# Designing a minibinder against a Stentor nucleoplasmin-like protein

The target is a nucleoplasmin-like domain-containing protein from Stentor coeruleus.

Target sequence: MFWGQAIEQGTTVNLSAFSNKGDIVHLSHINLQDTSSEGKTTVFITSEGKKFPLASLSKTMSQADFDLYLQTQSNVVFSVQGKGKAYLLGYFPPNHK

Starting binder: DSEELEAEIDELVDQLWEAADGDPRALRSYVRHLRRYGELKGLAEEVDSYVQELDNLIDGPLDESAFKRVMRRMLRVLMQ

In silico complex, binder last:
């Protein structure tokens, strides 16, 4: 099952909202939508109460790839600083066994 | 169940198109990640022709209708 979220300044996405869809989500890609002509848009991940910059995006560096497996019940939160809008793409890993 | 799956596919296709915002680099990245998902499901051969069609569409004059049509076909394989 695929997972996608748009985020911008003033919004957050808590992975616990998707725990009914799976225990683990794979974050695969983040891109900046061309809604900001200038400046940096930084996507942050907050895990275990600590906030880290995950991607710093701009018109010239508008995409980042990720291979992150994140537990949906671990209070992982995504947020944005800056004027741009970011899109997060991932999936819930398929059950193959 | 089939109608719900088609609605989810249509929503995802529209979401990806809007999120790319005319940037072929974003579309190319989405196709690459969807292909990797297909590899995880053991469907790499089943989607390979759609990946090639999508790459050709992205490399040429980008047509929204054609891109969405091929993407829906690929997603029907991946999401069943």
């Amino acid at each position: 099952m695929f997972w996608g979220q748009a985020i911008e300044q003033g919004t957050t996405v808590n992975l616990s909202a998707f725990s009914n869809k799976g225990d683990i989500v794979h974050l695969s890609h983040i891109n900046l939508q061309d809604t900001s002509s200038e400046g940096k848009t930084t996507v942050f991940i907050t895990s275990e109460g600590k906030k880290f910059p995950l991607a710093s995006l701009s018109k010239t560096m508008s995409q980042a790839d990720f291979d992150l497996y994140l537990q949906t019940q671990s209070n992982v939160v995504f947020s944005v600083q800056g004027k741009g809008k970011a899109y997060l793409l991932g999936y819930f890993p398929p059950n193959h066994k | 169940d089939s109608e719900e799956l088609e609605a989810e596919i249509d929503e995802l296709v529209d979401q990806l198109w809007e999120a790319a915002d005319g940037d072929p680099r974003a579309l190319r990245s989405y196709v690459r990640h969807l292909r990797r998902y297909g590899e995880l499901k053991g469907l790499a051969e089943e989607v390979d022709s759609y990946v090639q069609e999508l790459d050709n569409l992205i490399d040429g004059p980008l047509d929204e209708s054609a891109f969405k049509r091929v993407m829906r076909r690929m997603l029907r394989v991946l999401m069943q």

Every structure and every statement about binding here comes from computation, not measurement.

## Round 1

What does p.Glu8Ala + p.Arg32Phe do to the starting binder, our first baseline?

Prediction: Affinity is much lower, and the baseline stays. Binder Glu8, on helix 1, only grazes target Met1, and Arg32, on helix 2, only grazes target Asp65. The variant has no reliable docking. Removing a positive charge near Asp65 may matter, but these faint contacts explain little.

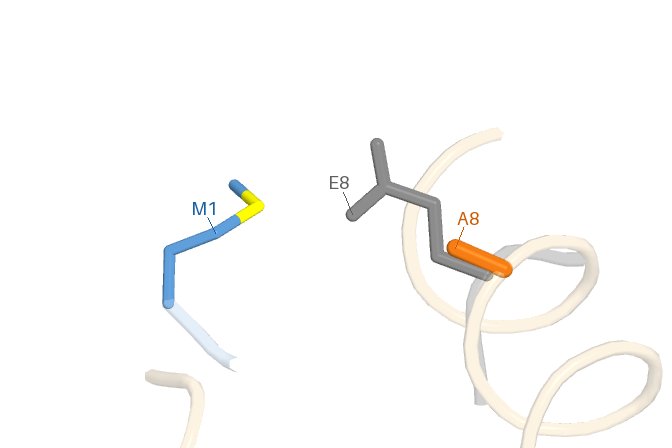
p.Glu8Ala near target Met1, overlaid on the baseline pose, with the old side chain gray, the new one orange and target residues blue. In every panel, a dashed line is a polar contact in that particular model; a bond that most other predictions lack is treated as absent in the text.

## Round 2

How does p.Gln15Arg + p.Tyr30His fare?

Prediction: Binding is far weaker, so neither mutation is kept. In the baseline, Gln15 hydrogen-bonds to target Tyr87. Binder Tyr30, on helix 2, lies against target His29, Asn31, Tyr87 and Leu89 and hydrogen-bonds to Asn31. The variant cannot be placed with confidence, and either change could be responsible.

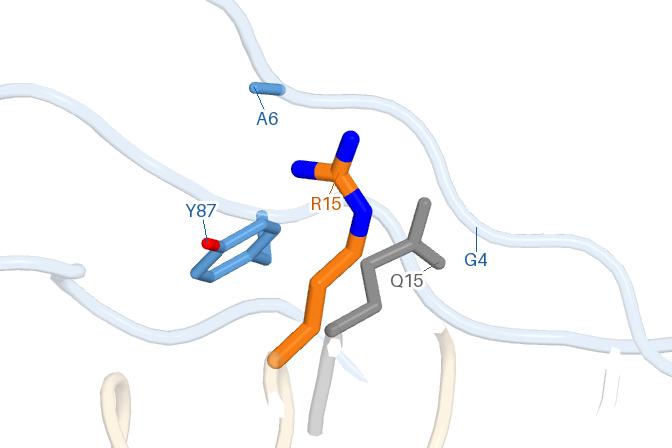
p.Gln15Arg with target Gly4, Ala6 and Tyr87.

## Round 3

What happens with p.Tyr30Val alone?

Prediction: The calculation strongly disfavors it, and Tyr30 stays. No dependable complex emerges. Valine is hydrophobic but short and has no hydroxyl, so it probably can neither span the strand surface that tyrosine covers nor bond to target Asn31.

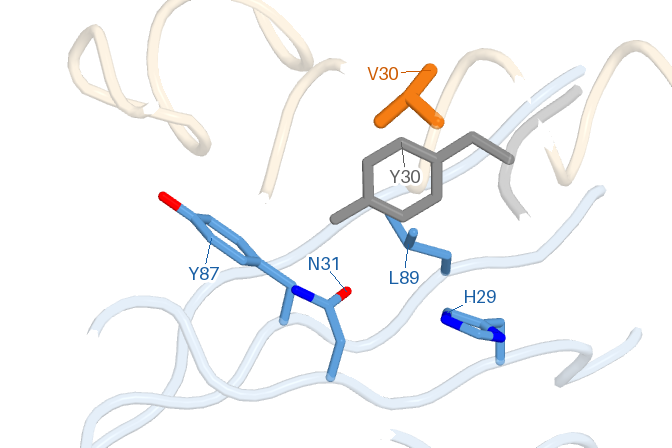
p.Tyr30Val with target His29, Asn31, Tyr87 and Leu89.

## Round 4

Further along helix 2, what follows from p.Lys41Ile?

Prediction: The variant binds more weakly and is set aside. Isoleucine touches the target's loop residue Pro94, as lysine does, while binder Tyr37 loses its own contact with that proline. The contacts alone do not establish the cause.

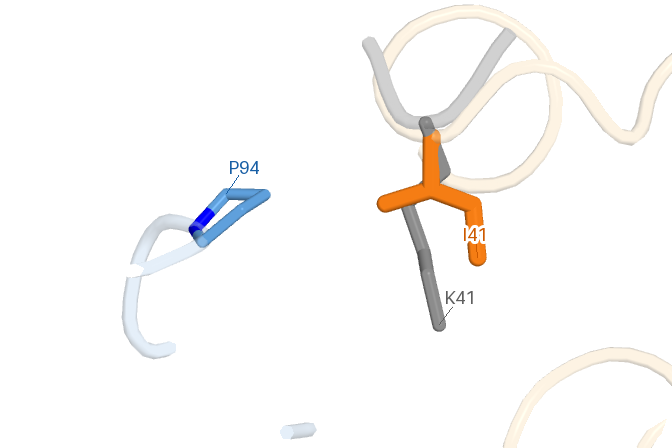
p.Lys41Ile beside target Pro94.

## Round 5

What is the effect of p.Tyr30Leu + p.Tyr37Leu?

Prediction: Affinity falls sharply, and both tyrosines stay. Baseline Tyr37 rests against target Phe2, Tyr91 and Pro94 and hydrogen-bonds to the backbone of Met1. Two leucines keep hydrophobic character but give up both rings and both hydroxyls, plausibly why no convincing pose appears. Their separate effects are unknown.

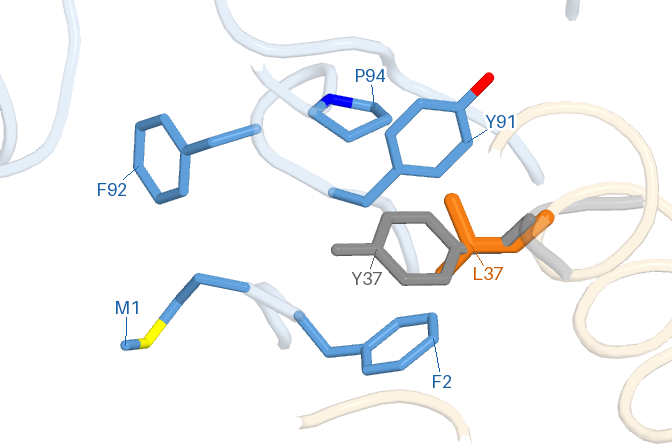
p.Tyr37Leu overlaid on the baseline pose, with target Met1, Phe2, Tyr91, Phe92 and Pro94.

## Round 6

And what of p.Tyr37Trp?

Prediction: This binds far more weakly, leaving the baseline unchanged. The docking is too uncertain to give new contacts. Tryptophan is bulkier and lacks the hydroxyl, suggesting that the site beside target Met1 and Phe2 asks for tyrosine's shape and bonding rather than just an aromatic ring.

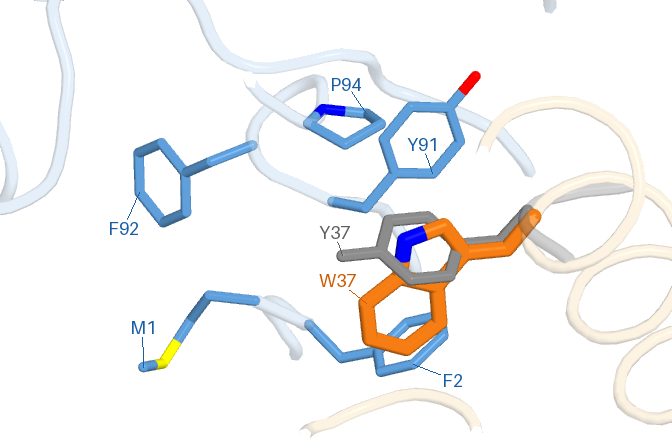
p.Tyr37Trp overlaid on the baseline pose, with target Met1, Phe2, Tyr91, Phe92 and Pro94.

## Round 7

How does the interface respond to p.Leu34Asn?

Prediction: The mutation greatly weakens binding and is dropped. Binder Leu34, on helix 2, surrounds target Phe2 together with Leu12, Tyr37, Leu75, Leu78 and Met79. The variant finds no trustworthy pose, probably because a polar amide is costly to bury in this oily cluster.

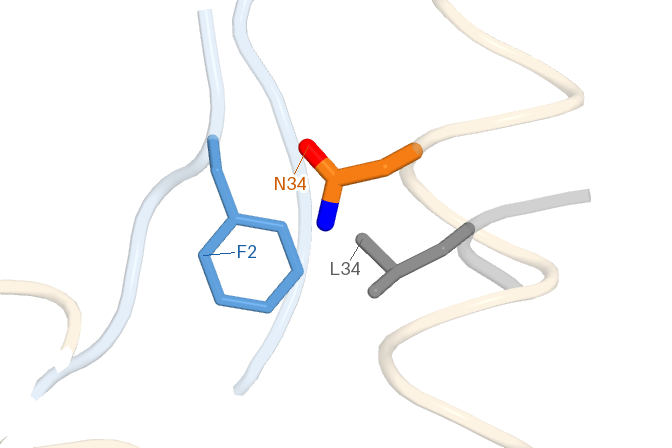
p.Leu34Asn beside target Phe2.

## Round 8

Where does p.Arg32Met + p.Leu75Ile leave us?

Prediction: Affinity is much lower, and the baseline holds. Methionine removes the charge near target Asp65, while isoleucine moves a branch closer to the backbone where helix 4 meets target Phe2. No reliable complex remains to inspect. Arg32 is also replaced in round 1, but never alone, so its role is unproven.

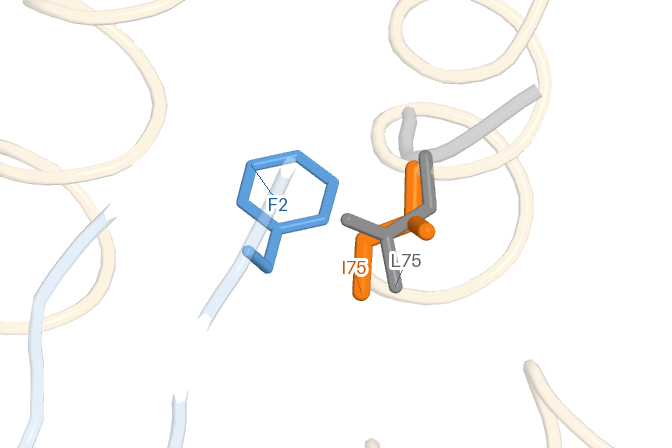
p.Leu75Ile beside target Phe2.

## Round 9

What comes of the charge reversal p.Glu18Lys?

Prediction: It is disfavored, so Glu18 stays. The glutamate, on helix 1, only brushes target Gln33, whereas the lysine variant makes a backbone hydrogen bond with it. That added contact does not explain the weaker result.

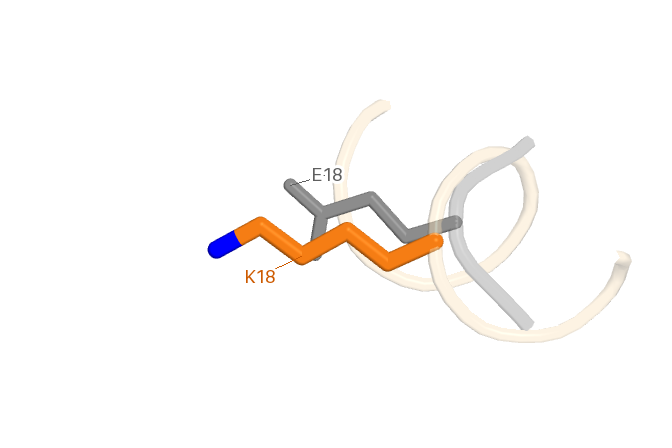
p.Glu18Lys, with no target residue near enough to draw.

## Round 10

How does p.Tyr30His + p.His33Asp compare?

Prediction: Binding is much weaker, and the pair is discarded. Baseline His33, on helix 2, lies against target Ser28 and His29 and hydrogen-bonds to Asp65 and the Ser28 backbone. The variant docks differently, with His30 against target Met1 and Asp33 against Phe2. An aspartate might be repelled by Asp65, though losing Tyr30 could be enough.

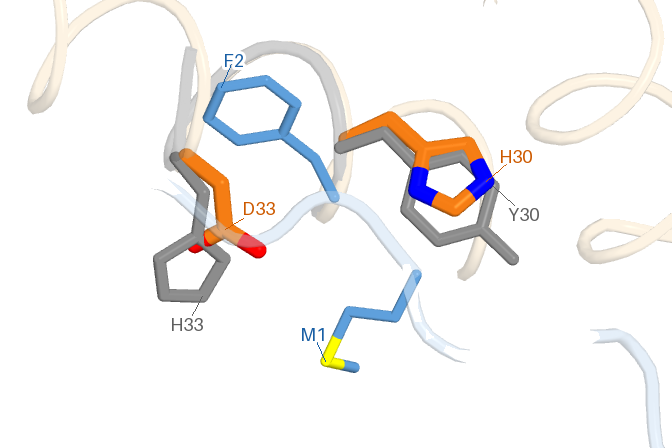
p.Tyr30His + p.His33Asp with target Met1 and Phe2, the old binder overlaid on the new pose.

## Round 11

What does p.Leu12Phe + p.Ser29Ala bring?

Prediction: The variant binds more tightly and becomes the baseline. On helix 1, Phe12 keeps leucine's contact with target Phe2 and also reaches Leu89. On helix 2, Ala29 still touches target His29 but gives up serine's hydrogen bond to Gln63. Broader hydrophobic coverage and alanine's preference for helices are both plausible contributors, and we cannot divide the credit.

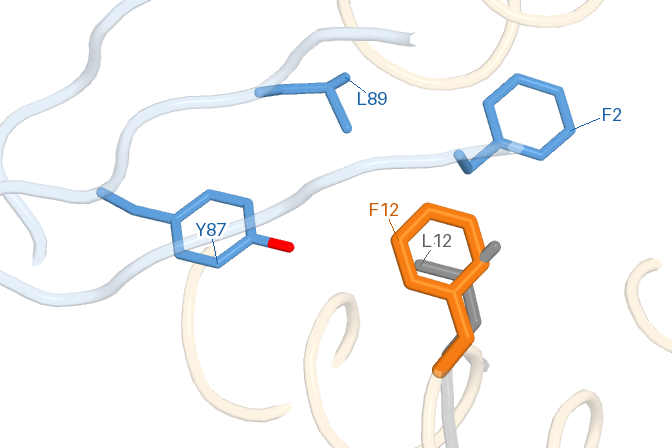
p.Leu12Phe with target Phe2, Tyr87 and Leu89.

## Round 12

What happens with p.Ala29Gln + p.Leu78Met?

Prediction: Affinity is lower, so Ala29 and Leu78 remain. The new residues keep the old partners, target His29 and Phe2 respectively. Binder Gln15 gains contact and a backbone hydrogen bond with target Gly4, but binder His33 loses its bond to the Ser28 backbone. That trade may be unfavorable, though neither mutation is isolated.

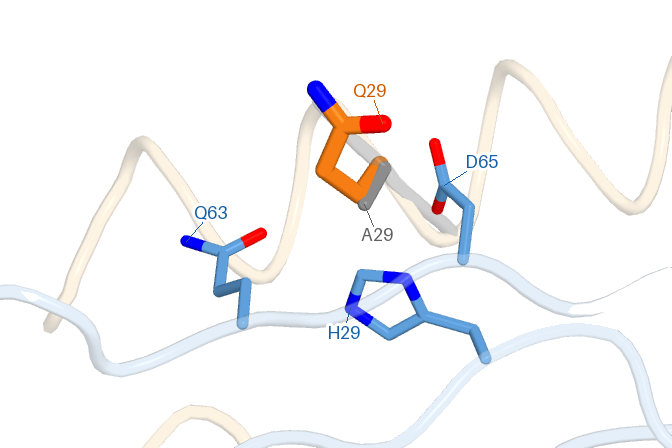
p.Ala29Gln with target His29, Gln63 and Asp65.

## Round 13

Back at position 34, what does p.Leu34Ile do?

Prediction: It strengthens binding and joins the baseline. Isoleucine sits against target Phe2, as leucine does, and binder Gln15 now touches Gly4 and bonds to its backbone. Taken with round 7, this suggests that the position needs a hydrophobic side chain whose shape tunes the fit.

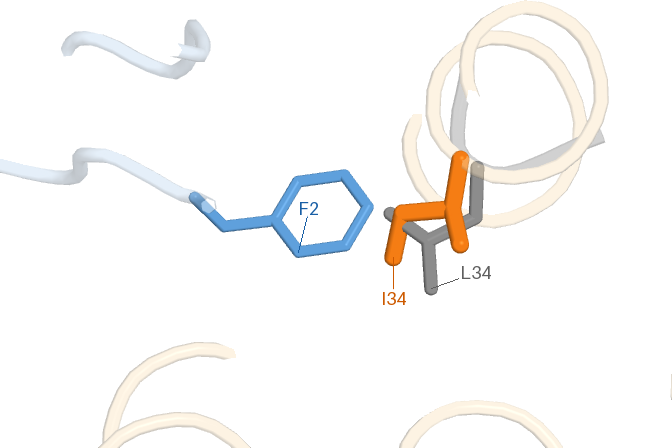
p.Leu34Ile beside target Phe2.

## Round 14

How is p.Ala19Val received?

Prediction: It is strongly disfavored, and Ala19 stays. Alanine, on helix 1, touches target Tyr87 and makes a backbone hydrogen bond with Asn31. Valine touches Tyr87 and Gln33 but loses that bond, and the Gln15 bond to target Gly4 and His33 bond to target Ser28 also disappear. Its extra bulk probably wedges the surfaces apart.

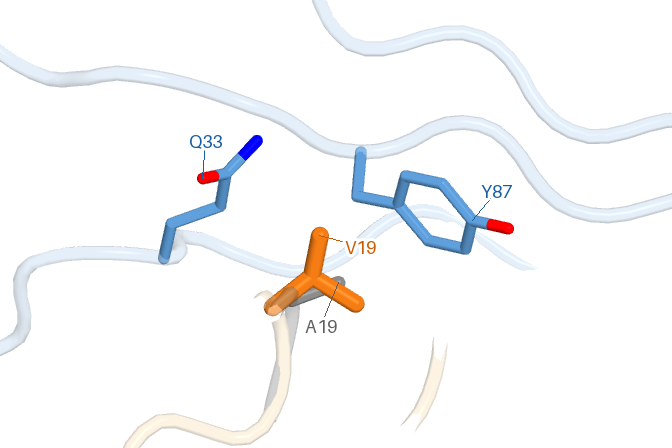
p.Ala19Val with target Gln33 and Tyr87.

## Round 15

What does p.Tyr30Ile do on this baseline?

Prediction: The variant binds far more weakly and is not kept. Tyrosine contacts target Asn31, Tyr87 and Leu89, while isoleucine reaches only Leu89. The Asn31 hydrogen bond goes, as does binder Gln15's hold on target Gly4. As with valine, hydrophobicity seems a poor substitute for tyrosine's reach and hydroxyl.

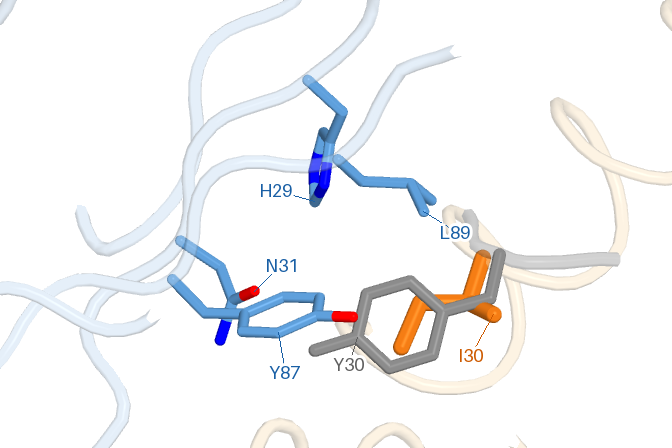
p.Tyr30Ile with target His29, Asn31, Tyr87 and Leu89.

## Round 16

What follows from p.Glu8Thr + p.Ala26Tyr?

Prediction: Affinity drops steeply, and the baseline stands. Binder Glu8 skims target Met1, and Ala26, on helix 2, skims target Asn31 and Gln63. The variant's placement is unreliable. Tyrosine may overfill the gap, but Glu8 is also replaced, as in round 1, so the cause stays open.

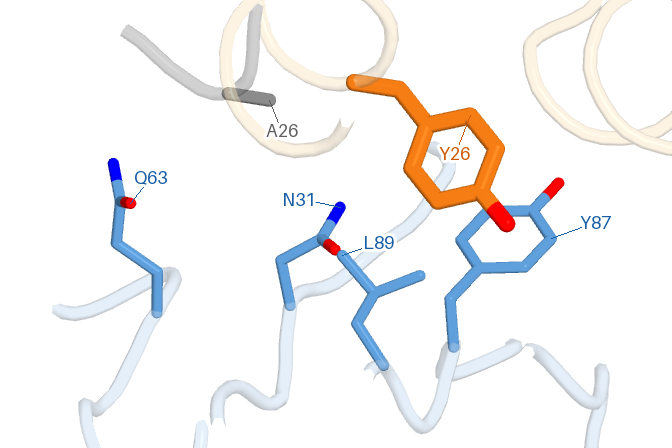
p.Ala26Tyr with target Asn31, Gln63, Tyr87 and Leu89.

## Round 17

And p.Ala26Ile by itself?

Prediction: The calculation favors it, making it the new baseline. Isoleucine settles against target Asn31 and Gln63, which alanine hardly reaches. A medium-sized side chain seems to fill spare room, even between polar neighbors. The gain comes although binder Gln15 lets go of target Gly4, so that contact appears dispensable.

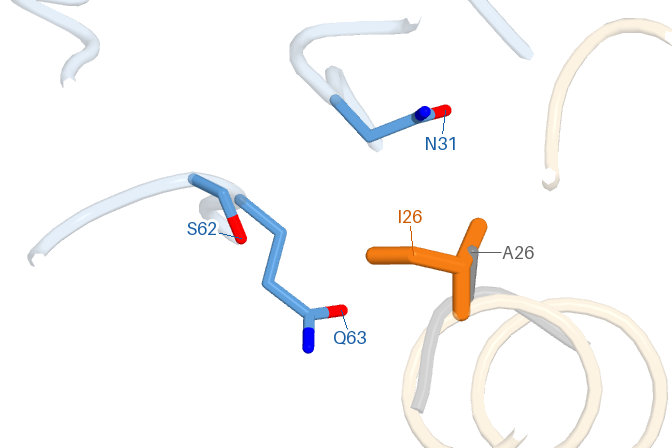
p.Ala26Ile with target Asn31, Ser62 and Gln63.

## Round 18

What is the effect of p.Glu18Asn?

Prediction: Affinity is about the same, and Glu18 is retained. In this baseline, glutamate makes a backbone hydrogen bond with target Gln33, and so does asparagine. The negative charge appears unnecessary, although lysine is disfavored in round 9.

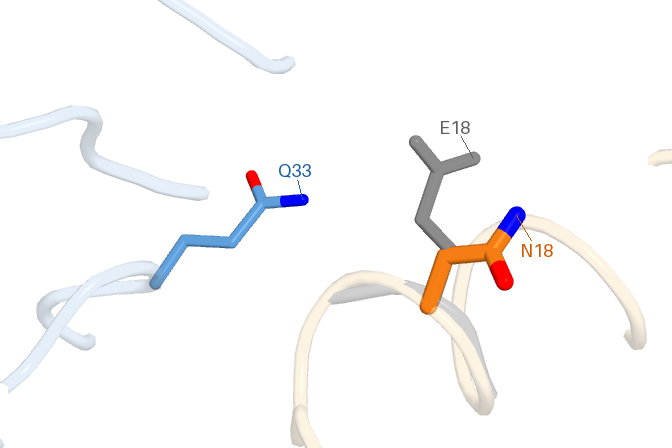
p.Glu18Asn beside target Gln33.

## Round 19

How does p.Lys41Val compare?

Prediction: Binding is essentially unchanged, so Lys41 stays. Valine keeps the contact with target Pro94, while binder Tyr37 loses it. The same loss accompanies weaker predicted binding in round 4, so it is unlikely to explain that result alone.

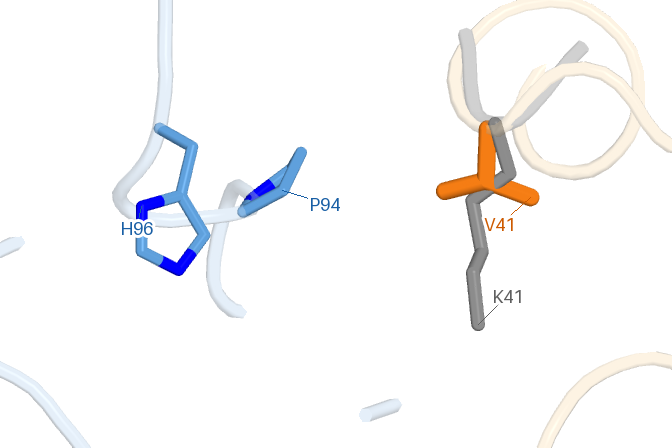
p.Lys41Val with target Pro94 and His96.

## The final design

The best design is the baseline from round 17, carrying p.Leu12Phe + p.Ala26Ile + p.Ser29Ala + p.Leu34Ile. It is predicted to bind far more tightly than the starting binder, with a confidently modelled interface.

Final binder: DSEELEAEIDEFVDQLWEAADGDPRILRAYVRHIRRYGELKGLAEEVDSYVQELDNLIDGPLDESAFKRVMRRMLRVLMQ

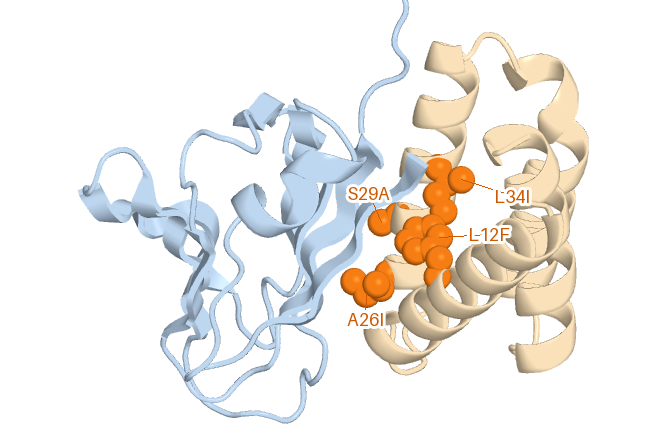
The final complex, with the target pale blue, the binder pale orange and the changed side chains as orange spheres.

## What this target wants

The predictions favor a hydrophobic cradle around target Phe2, formed by binder Phe12, Ile34, Tyr37, Leu75, Leu78 and Met79. Position 34 prefers isoleucine to leucine and disfavors polar asparagine.

They also favor two binder tyrosines. Tyr30 covers target His29, Tyr87 and Leu89 and bonds to Asn31, while Tyr37 bonds to the Met1 backbone and meets Tyr91 and Pro94. Every variant replacing either is predicted to bind far more weakly.

Nearby, size matters: the calculations favor small alanine at binder position 19 and space-filling isoleucine at 26. The final model also has binder Gln15 bonding to target Tyr87, His33 bonding to target Ser28 and Asp65, and Arg32 forming a salt bridge with Asp65. These are sensible to preserve, though none is tested alone.

Binder positions 18 and 41 tolerate asparagine and valine respectively, without predicted gain. The predictions advise against lysine at 18, isoleucine at 41, added bulk at 19 and, above all, giving up either interface tyrosine.